Biochemist: The starting design is a nanobody against an ABM domain-containing protein from Mycoplasmatota, possibly just one domain of it. Numbering is sequential along each chain, rather than by an antibody scheme.

Target: MYVTTRVLKMEKGHKDSFITRFNQPFVLQSFDGFVKREVLIDERNKSYDLYRISVYFESRQAYINWEGSETHKAMHQNPNGHKKEMPGLIEASRETFHELVTLYKNE

Starting nanobody: QVQLQESGGGLVQAGGSLRLSCAASGSIERINGMGWYRQAPGKQRELVAHSLIGGATVYADSVKGRFTISRDNAKNTVYLQMNSLKPEDTAVYYCNAIIRDTSGRRGEYWGQGTQVTVSS

Backbone model:
Amino acid sequence: MYVTTRVLKMEKGHKDSFITRFNQPFVLQSFDGFVKREVLIDERNKSYDLYRISVYFESRQAYINWEGSETHKAMHQNPNGHKKEMPGLIEASRETFHELVTLYKNE
Amino acid sequence: QVQLQESGGGLVQAGGSLRLSCAASGSIERINGMGWYRQAPGKQRELVAHSLIGGATVYADSVKGRFTISRDNAKNTVYLQMNSLKPEDTAVYYCNAIIRDTSGRRGEYWGQGTQVTVSS
Repeated sequence: MYVTTRVLKMEKGHKDSFITRFNQPFVLQSFDGFVKREVLIDERNKSYDLYRISVYFESRQAYINWEGSETHKAMHQNPNGHKKEMPGLIEASRETFHELVTLYKNE
Repeated sequence: QVQLQESGGGLVQAGGSLRLSCAASGSIERINGMGWYRQAPGKQRELVAHSLIGGATVYADSVKGRFTISRDNAKNTVYLQMNSLKPEDTAVYYCNAIIRDTSGRRGEYWGQGTQVTVSS
């Protein structure tokens, strides 16, 4: 699997809006090679919450096809300027990984 | 070879209704999703509504409650019922489909667009 992650450092108090936003249906779900999107939170820091938004693709090519799609471009027509309009965003970064090994629980 | 054929655009008075249709044809193995985007003069293309794989729907906030998307999977056709139309809805409406063709090509397909004009 190919995994792309956005890491967001957010001011406290935005957790409920993230839950609402990331539970919505999203056009990416119809693209071939999409596997899942997951959102993780770390609330341990007193000044901010740290979010990891990971999108899992079957392959790097599936990710490239999404990134280059007209659908993706249309959703990001106002990319950097409107991302700064996210209330409470402190910092954002990206991580990209290939899955090396997965071990599942015994059934 | 996959083609999208749109119909149903036109001129309508504010408060009126239009129904757009888009039929997909050609060498289709699977349609994962179908929907509509629009582009007004001098603006960027924006999502209007999409019928996703598995049956969920997405709407732009500006059209929720006024527009309804539906699909007829047997006909490979998506419909957009547009009610309570406003001058701000004036745009070229593009059909979009996410399709795997019978040669194994995967990706998105676009119609040629249909003009919707809402006069005040």

How does it sit?

Structural biologist: The structures are models, so every effect on binding is a prediction, not a measurement. The nanobody covers two stretches of the target, P25 to D32 and S69 to Q77, each part helix and part loop. CDR2 lies against target P25, F26, V27 and S30. Binder R30 and N32 in CDR1, with R100 and R106 in CDR3, gather around target D32. CDR3 also reaches target S30, F31 and S69 to T71, while the framework touches target E70, A74 and Q77. Each mutant is compared with its parent, the best design so far.

Biochemist: The first mutant combines G33H and E108H. Binder G33 grazes target S30, while E108 rests on target S69 and E70 and hydrogen-bonds to the E70 and T71 backbone and the T71 side chain. What happens?

Structural biologist: Predicted affinity falls steeply, and the mutant has no reliable placement. A ring at 33 may crowd the interface, and histidine at 108 may be a poor substitute for a carboxylate, but the effects can't be separated.

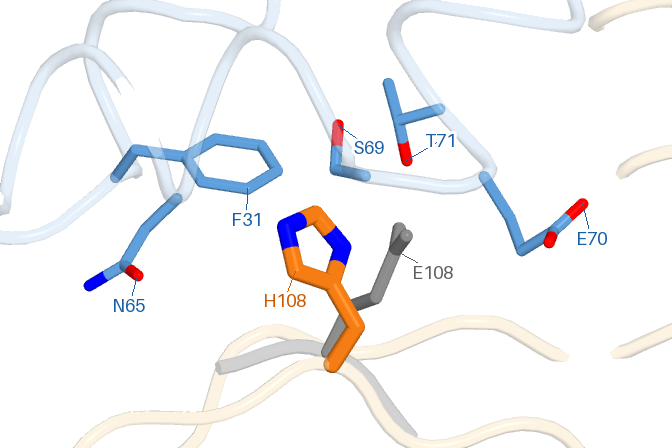
E108H laid onto the parent's pose near target F31, N65 and S69 to T71, with the old side chain gray, the new one orange and target residues blue. Here and below, any dashes link polar atoms that lie close in one sampled model; some don't hold up in repeat predictions, and the text doesn't count them.

Biochemist: What about E108D alone, shortening the acid that meets target S69 to T71?

Structural biologist: Predicted affinity rises, and this becomes the parent. D108 keeps the hydrogen bonds and adds packing on target F31, while binder Q44 picks up target N78. Backbone NH groups make good partners for a carboxylate, and the shorter side chain probably reaches them with less flexibility to lose.

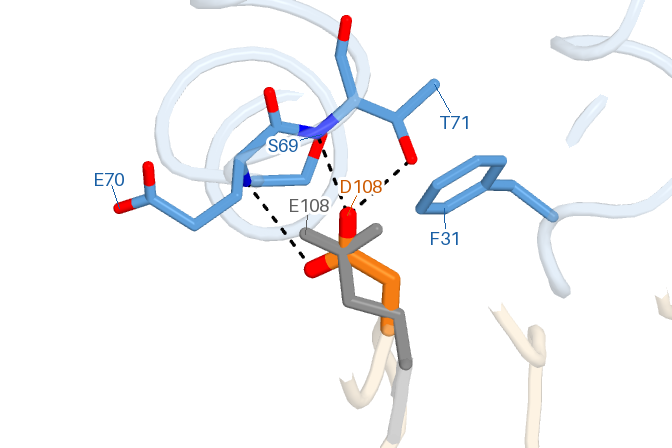
E108D beside target F31, S69, E70 and T71.

Biochemist: Now A56S with D108A. Binder A56 lies on target P25, and D108 holds those hydrogen bonds.

Structural biologist: The pair is computed to be strongly unfavorable, with no trustworthy pose. Alanine has no side-chain hydrogen bonds to offer, which is my main suspicion, but a hydroxyl beside the nonpolar proline ring could contribute.

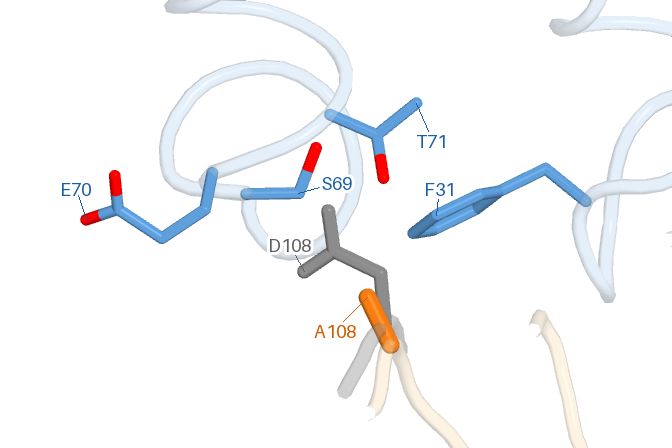
D108A with target F31 and S69 to T71.

Biochemist: And N32H with N96T? Binder N32 hydrogen-bonds to target D32 and the S30 backbone, and N96 to target T71.

Structural biologist: Predicted affinity falls. H32 still touches target S30 and D32, but loses the bond to D32, and T96 finds no lasting partner. Binder R30 loses its salt bridge to D32, and L52 shifts from target P25 and F26 toward Q29. New contacts from binder Y37 and H50 apparently don't compensate. Either edit could be responsible.

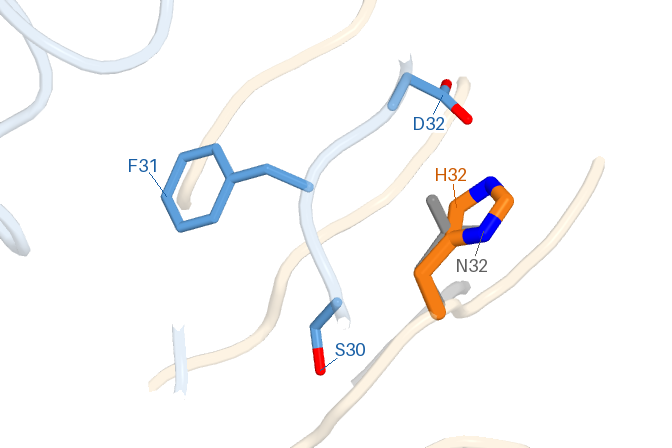
N32H next to target S30, F31 and D32.

Biochemist: G33A and G107T replace two glycines, which only brush target S30 and F31, respectively. How does that fare?

Structural biologist: There is a large fall in predicted affinity, and no dependable pose. Glycine can matter by leaving room or allowing an unusual backbone bend. Either could apply, at either position.

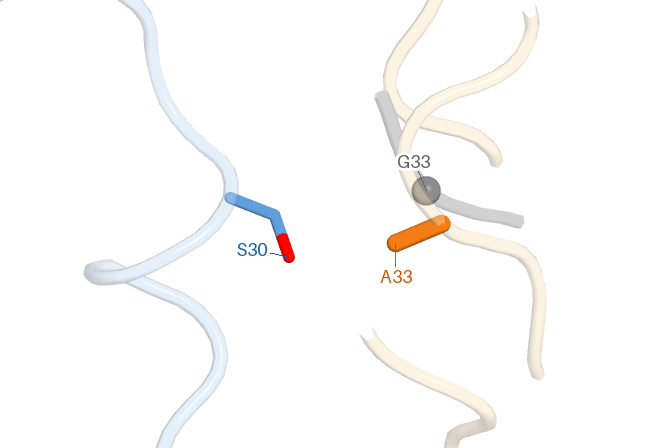
G33A near target S30.

Biochemist: Binder L52 sits against target P25, F26 and V27. What does L52Y do?

Structural biologist: It is computed to be very unfavorable, and the complex becomes uncertain. The patch is hydrophobic, but tyrosine's long, rigid ring probably doesn't fit the available space.

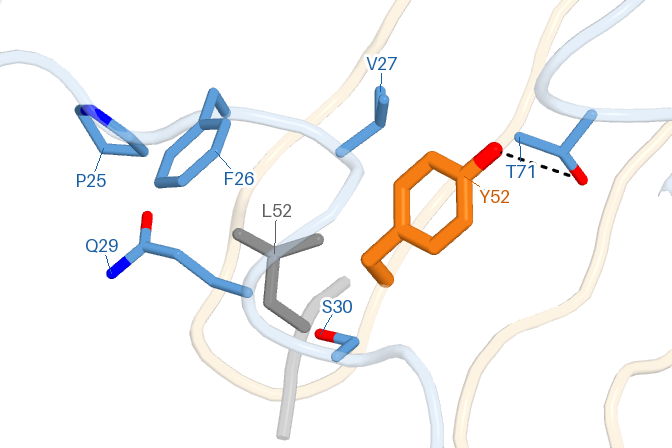
L52Y among target P25, F26, V27, Q29, S30 and T71.

Biochemist: Next door, binder I53 packs against target S30 and bonds to it through its own backbone. What about I53V?

Structural biologist: Predicted affinity is essentially unchanged, so the parent keeps isoleucine. Valine preserves both interactions. A main-chain hydrogen bond can survive a side-chain swap, and the missing carbon seems to contribute little.

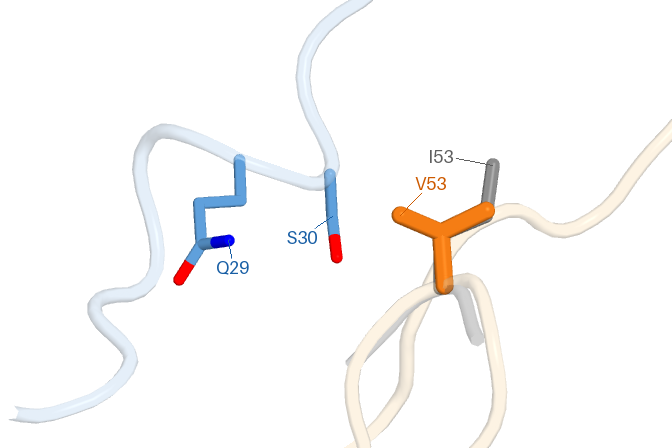
I53V beside target Q29 and S30.

Biochemist: N32K puts a positive charge where the binder's asparagine bonds to target D32 and the S30 backbone. What is the prediction?

Structural biologist: Predicted affinity falls sharply, without a credible pose. Opposite charges still need the right geometry. Lysine is probably too long to bridge those partners as the compact amide does, and several binder arginines already surround that acid.

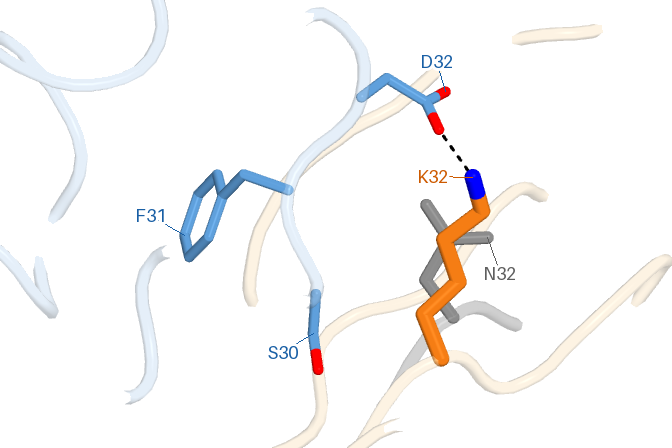
N32K with target S30, F31 and D32.

Biochemist: One of those, R106, packs on target D32 and forms a salt bridge with it. What comes of R106L?

Structural biologist: The edit is computed to be about neutral and isn't kept. Leucine rests on target F31 and D32. Elsewhere, binder N32 and Y37 gain contacts, while Q44 and D108 lose some. The salt bridge appears replaceable, perhaps because binder R30 and R100 also pair with D32.

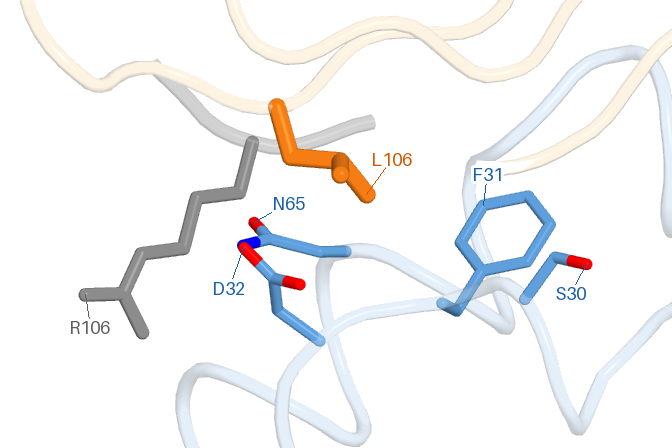
R106L near target S30, F31, D32 and N65.

Biochemist: Binder H50 leans on target V27. How does H50F compare?

Structural biologist: It is computed to be highly unfavorable, and no convincing pose emerges. Phenylalanine might seem a natural neighbor for valine, but it is larger and lacks histidine's polar nitrogens. Either difference could matter with target S30 nearby.

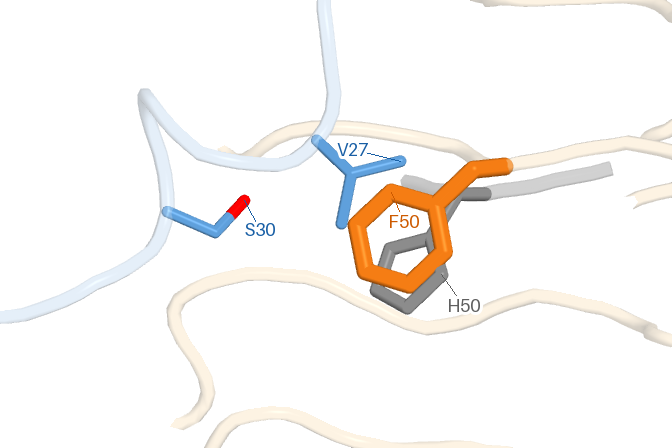
H50F beside target V27 and S30.

Biochemist: Back to the arginine paired with target D32: what does R106S give?

Structural biologist: Predicted affinity rises, making this the new parent. Serine hydrogen-bonds to target D32 and stays packed against it, although binder Q44 lets go of target N78. A short hydroxyl may satisfy the acid without the cost of ordering a long arginine, and leucine couldn't supply that bond.

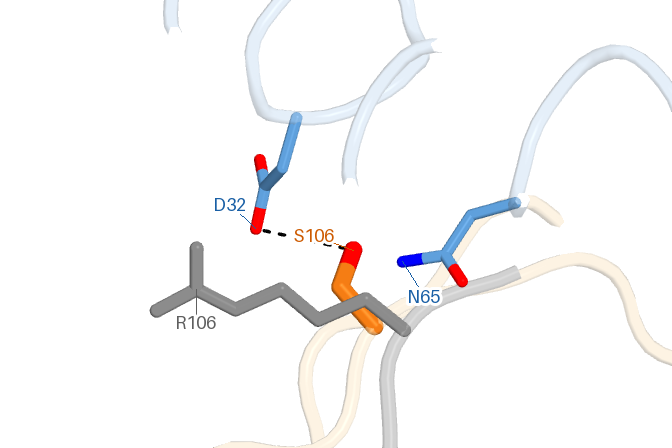
R106S with target D32 and N65.

Biochemist: Now N32H by itself, replacing the amide that links target S30 and D32?

Structural biologist: That is computed to be unfavorable. Histidine keeps both hydrogen bonds this time, but binder R30 again loses its salt bridge to target D32. The ring may disturb its neighbor, so an edit can preserve its own contacts and still carry a cost.

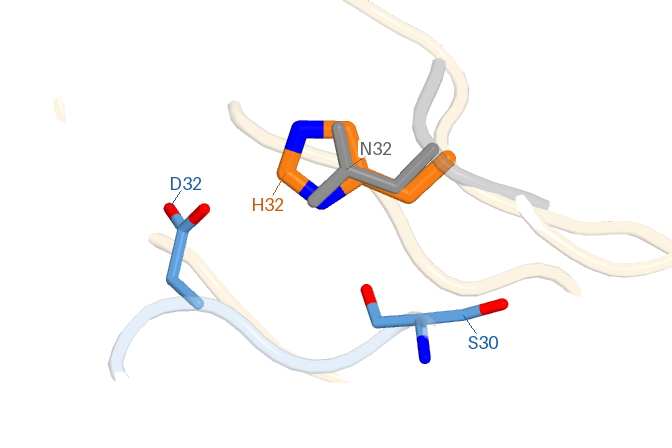
N32H between target S30 and D32.

Biochemist: N96M comes with R100K. Binder N96 hydrogen-bonds to target T71, and R100 has a salt bridge to target D32. What follows?

Structural biologist: The pair is computed to be favorable, and both edits carry forward. M96 only skims target V27 and T71, and K100 hardly reaches D32. Meanwhile binder L47 meets target V27, H50 bonds to target S30, and L52 leaves target P25 through V27 for Q29. The gain may come from that resettling, since the edited residues' own contacts don't explain it. Neither edit can be credited alone.

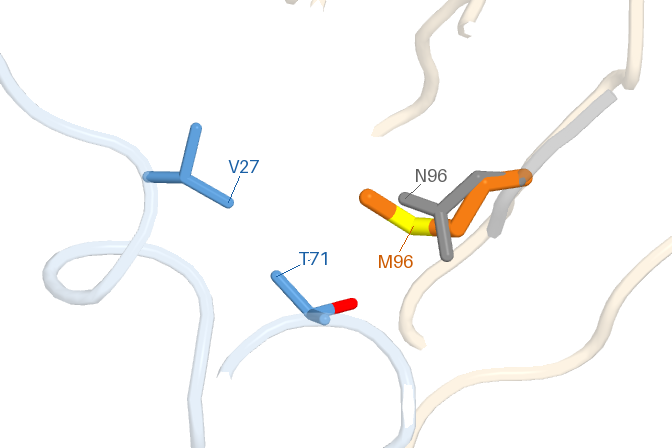
N96M near target V27 and T71.

Biochemist: With binder L52 now against target Q29, what does L52I do?

Structural biologist: Predicted affinity holds about level, and the parent stays. Isoleucine makes the same contact with Q29, suggesting that the branch position matters little here.

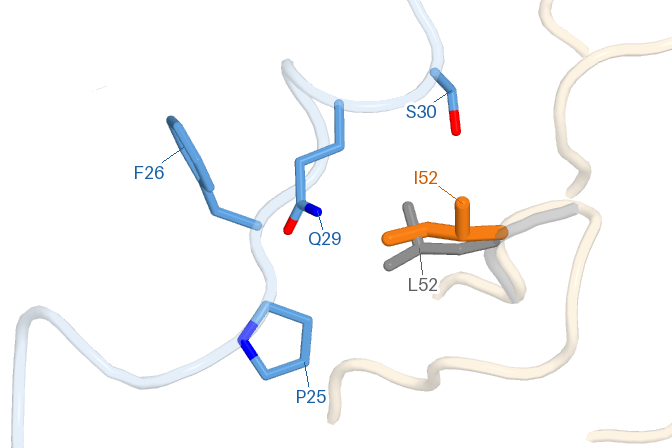
L52I with target P25, F26, Q29 and S30.

Biochemist: And L52T, putting something smaller and more polar at that Q29 contact?

Structural biologist: Again there is no clear computed change, so leucine remains. Threonine merely grazes target S30, and binder Y37 loses target A74. In this parent, packing at 52 seems to count for little. The earlier tyrosine result probably reflects too much bulk.

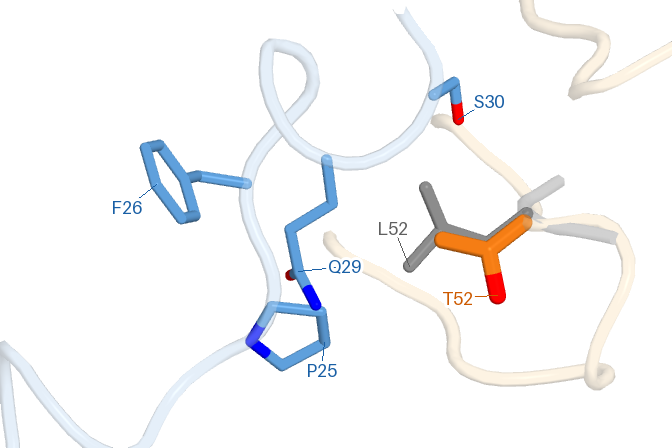
T52 replacing leucine near target P25, F26, Q29 and S30.

Biochemist: Binder S106 touches and hydrogen-bonds to target D32. What happens with S106G?

Structural biologist: Predicted affinity falls. Glycine makes no sustained contact with the target and may loosen the loop. This suggests serine's advantage involves its hydroxyl as well as its small size.

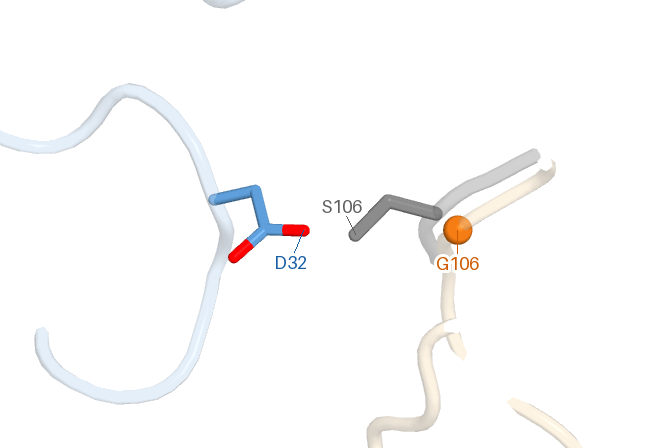
S106G beside target D32.

Biochemist: What about G33Y alone, at the glycine that just brushes target S30?

Structural biologist: Predicted affinity falls a long way, and the pose is unresolved. This isolates position 33, where tyrosine probably has no room. The same crowding could explain the histidine and alanine mutants, though each carried another edit.

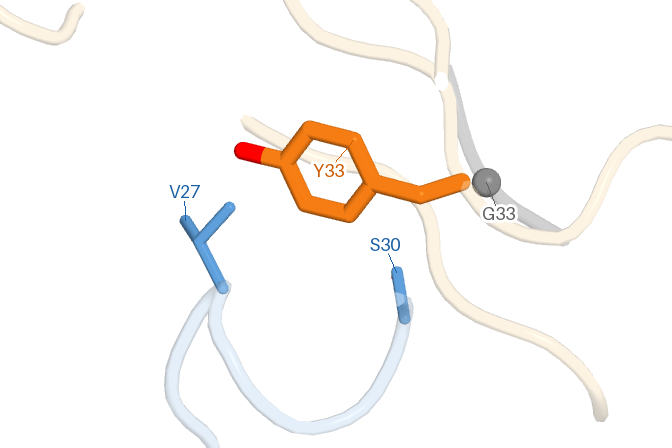
G33Y laid onto the parent's pose near target V27 and S30.

Biochemist: R30I and S106N change two partners of target D32, one making a salt bridge and the other a hydrogen bond. What is the result?

Structural biologist: Together they are computed to be unfavorable. N106 still bonds to D32, but I30 has no stable target contact. Binder N32 also loses its bonds to target D32 and the S30 backbone, instead bonding to S30 through its own backbone. I suspect the loss of R30, though this pair can't establish that.

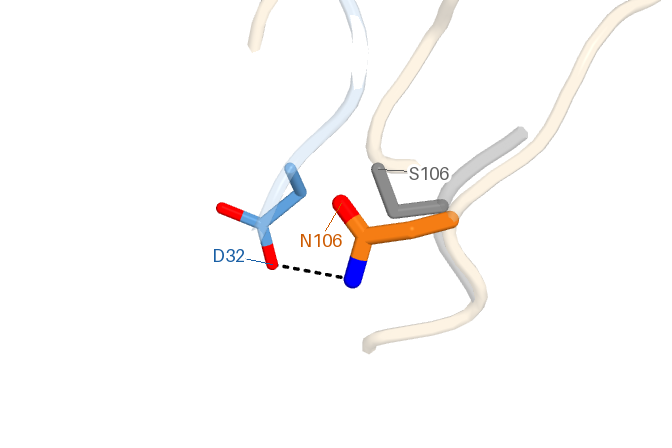
S106N facing target D32.

Biochemist: How about L52I with V58I? Binder L52 touches target Q29, and V58 lies on target P25 and F26.

Structural biologist: Predicted affinity rises, and both edits are kept. I52 stays on Q29, while I58 extends its packing to target V27. Since L52I alone was neutral in the same parent, the likely source is the extra carbon at 58 filling out the hydrophobic patch, although the edits could cooperate.

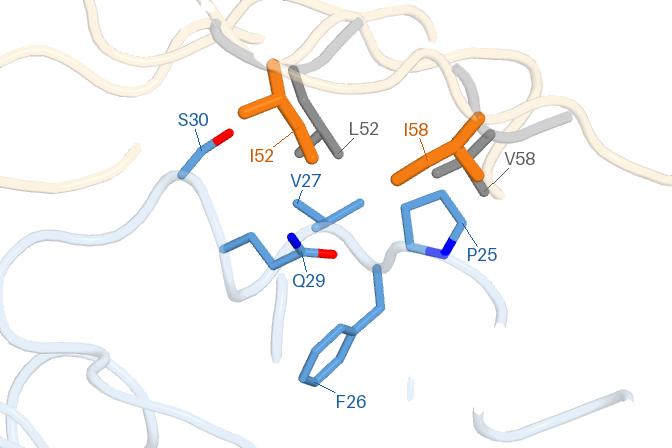
L52I and V58I against target P25, F26, V27, Q29 and S30.

Biochemist: Which design comes out best overall?

Structural biologist: That one, carrying L52I, V58I, N96M, R100K, R106S and E108D. Its predicted affinity is far above that of the start, with moderate confidence in the modeled interface.

Final nanobody: QVQLQESGGGLVQAGGSLRLSCAASGSIERINGMGWYRQAPGKQRELVAHSIIGGATIYADSVKGRFTISRDNAKNTVYLQMNSLKPEDTAVYYCMAIIKDTSGRSGDYWGQGTQVTVSS

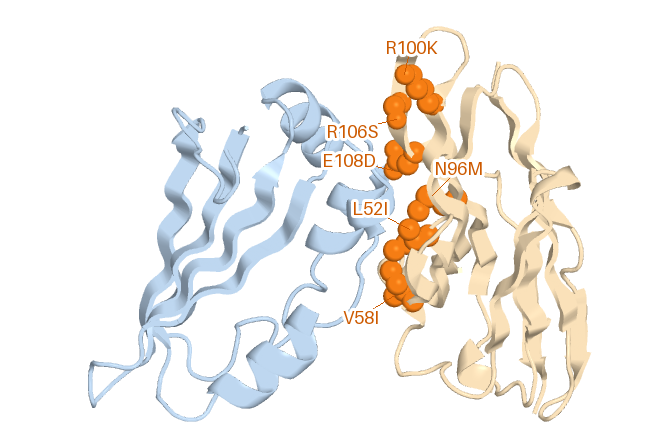
The whole final complex, with the target pale blue, the binder pale orange and side chains that differ from the start as orange spheres.

Biochemist: So what does this target want from a binder?

Structural biologist: The predictions favor close-fitting side chains at three sites. Around target S30 and D32, they favor arginine at binder 30, asparagine at 32 and serine at 106, with histidine at 50 bonding to S30. At target S69 to T71, they favor a short acid, binder D108, accepting hydrogen bonds, with W110 packed alongside. On target P25 to V27, they favor modest nonpolar side chains, namely binder L47, A56 and I58, while I98 covers target S30 and F31.

Binder 52 tolerates leucine, isoleucine or threonine, 53 accepts valine, and the salt bridges from 100 and 106 appear dispensable. The predictions argue against replacing glycine at 33, putting phenylalanine at 50 or tyrosine at 52, placing histidine or lysine at 32, or stripping 106 to glycine. More tentatively, since those edits came in pairs, they discourage giving up the arginine at 30 or the acid at 108.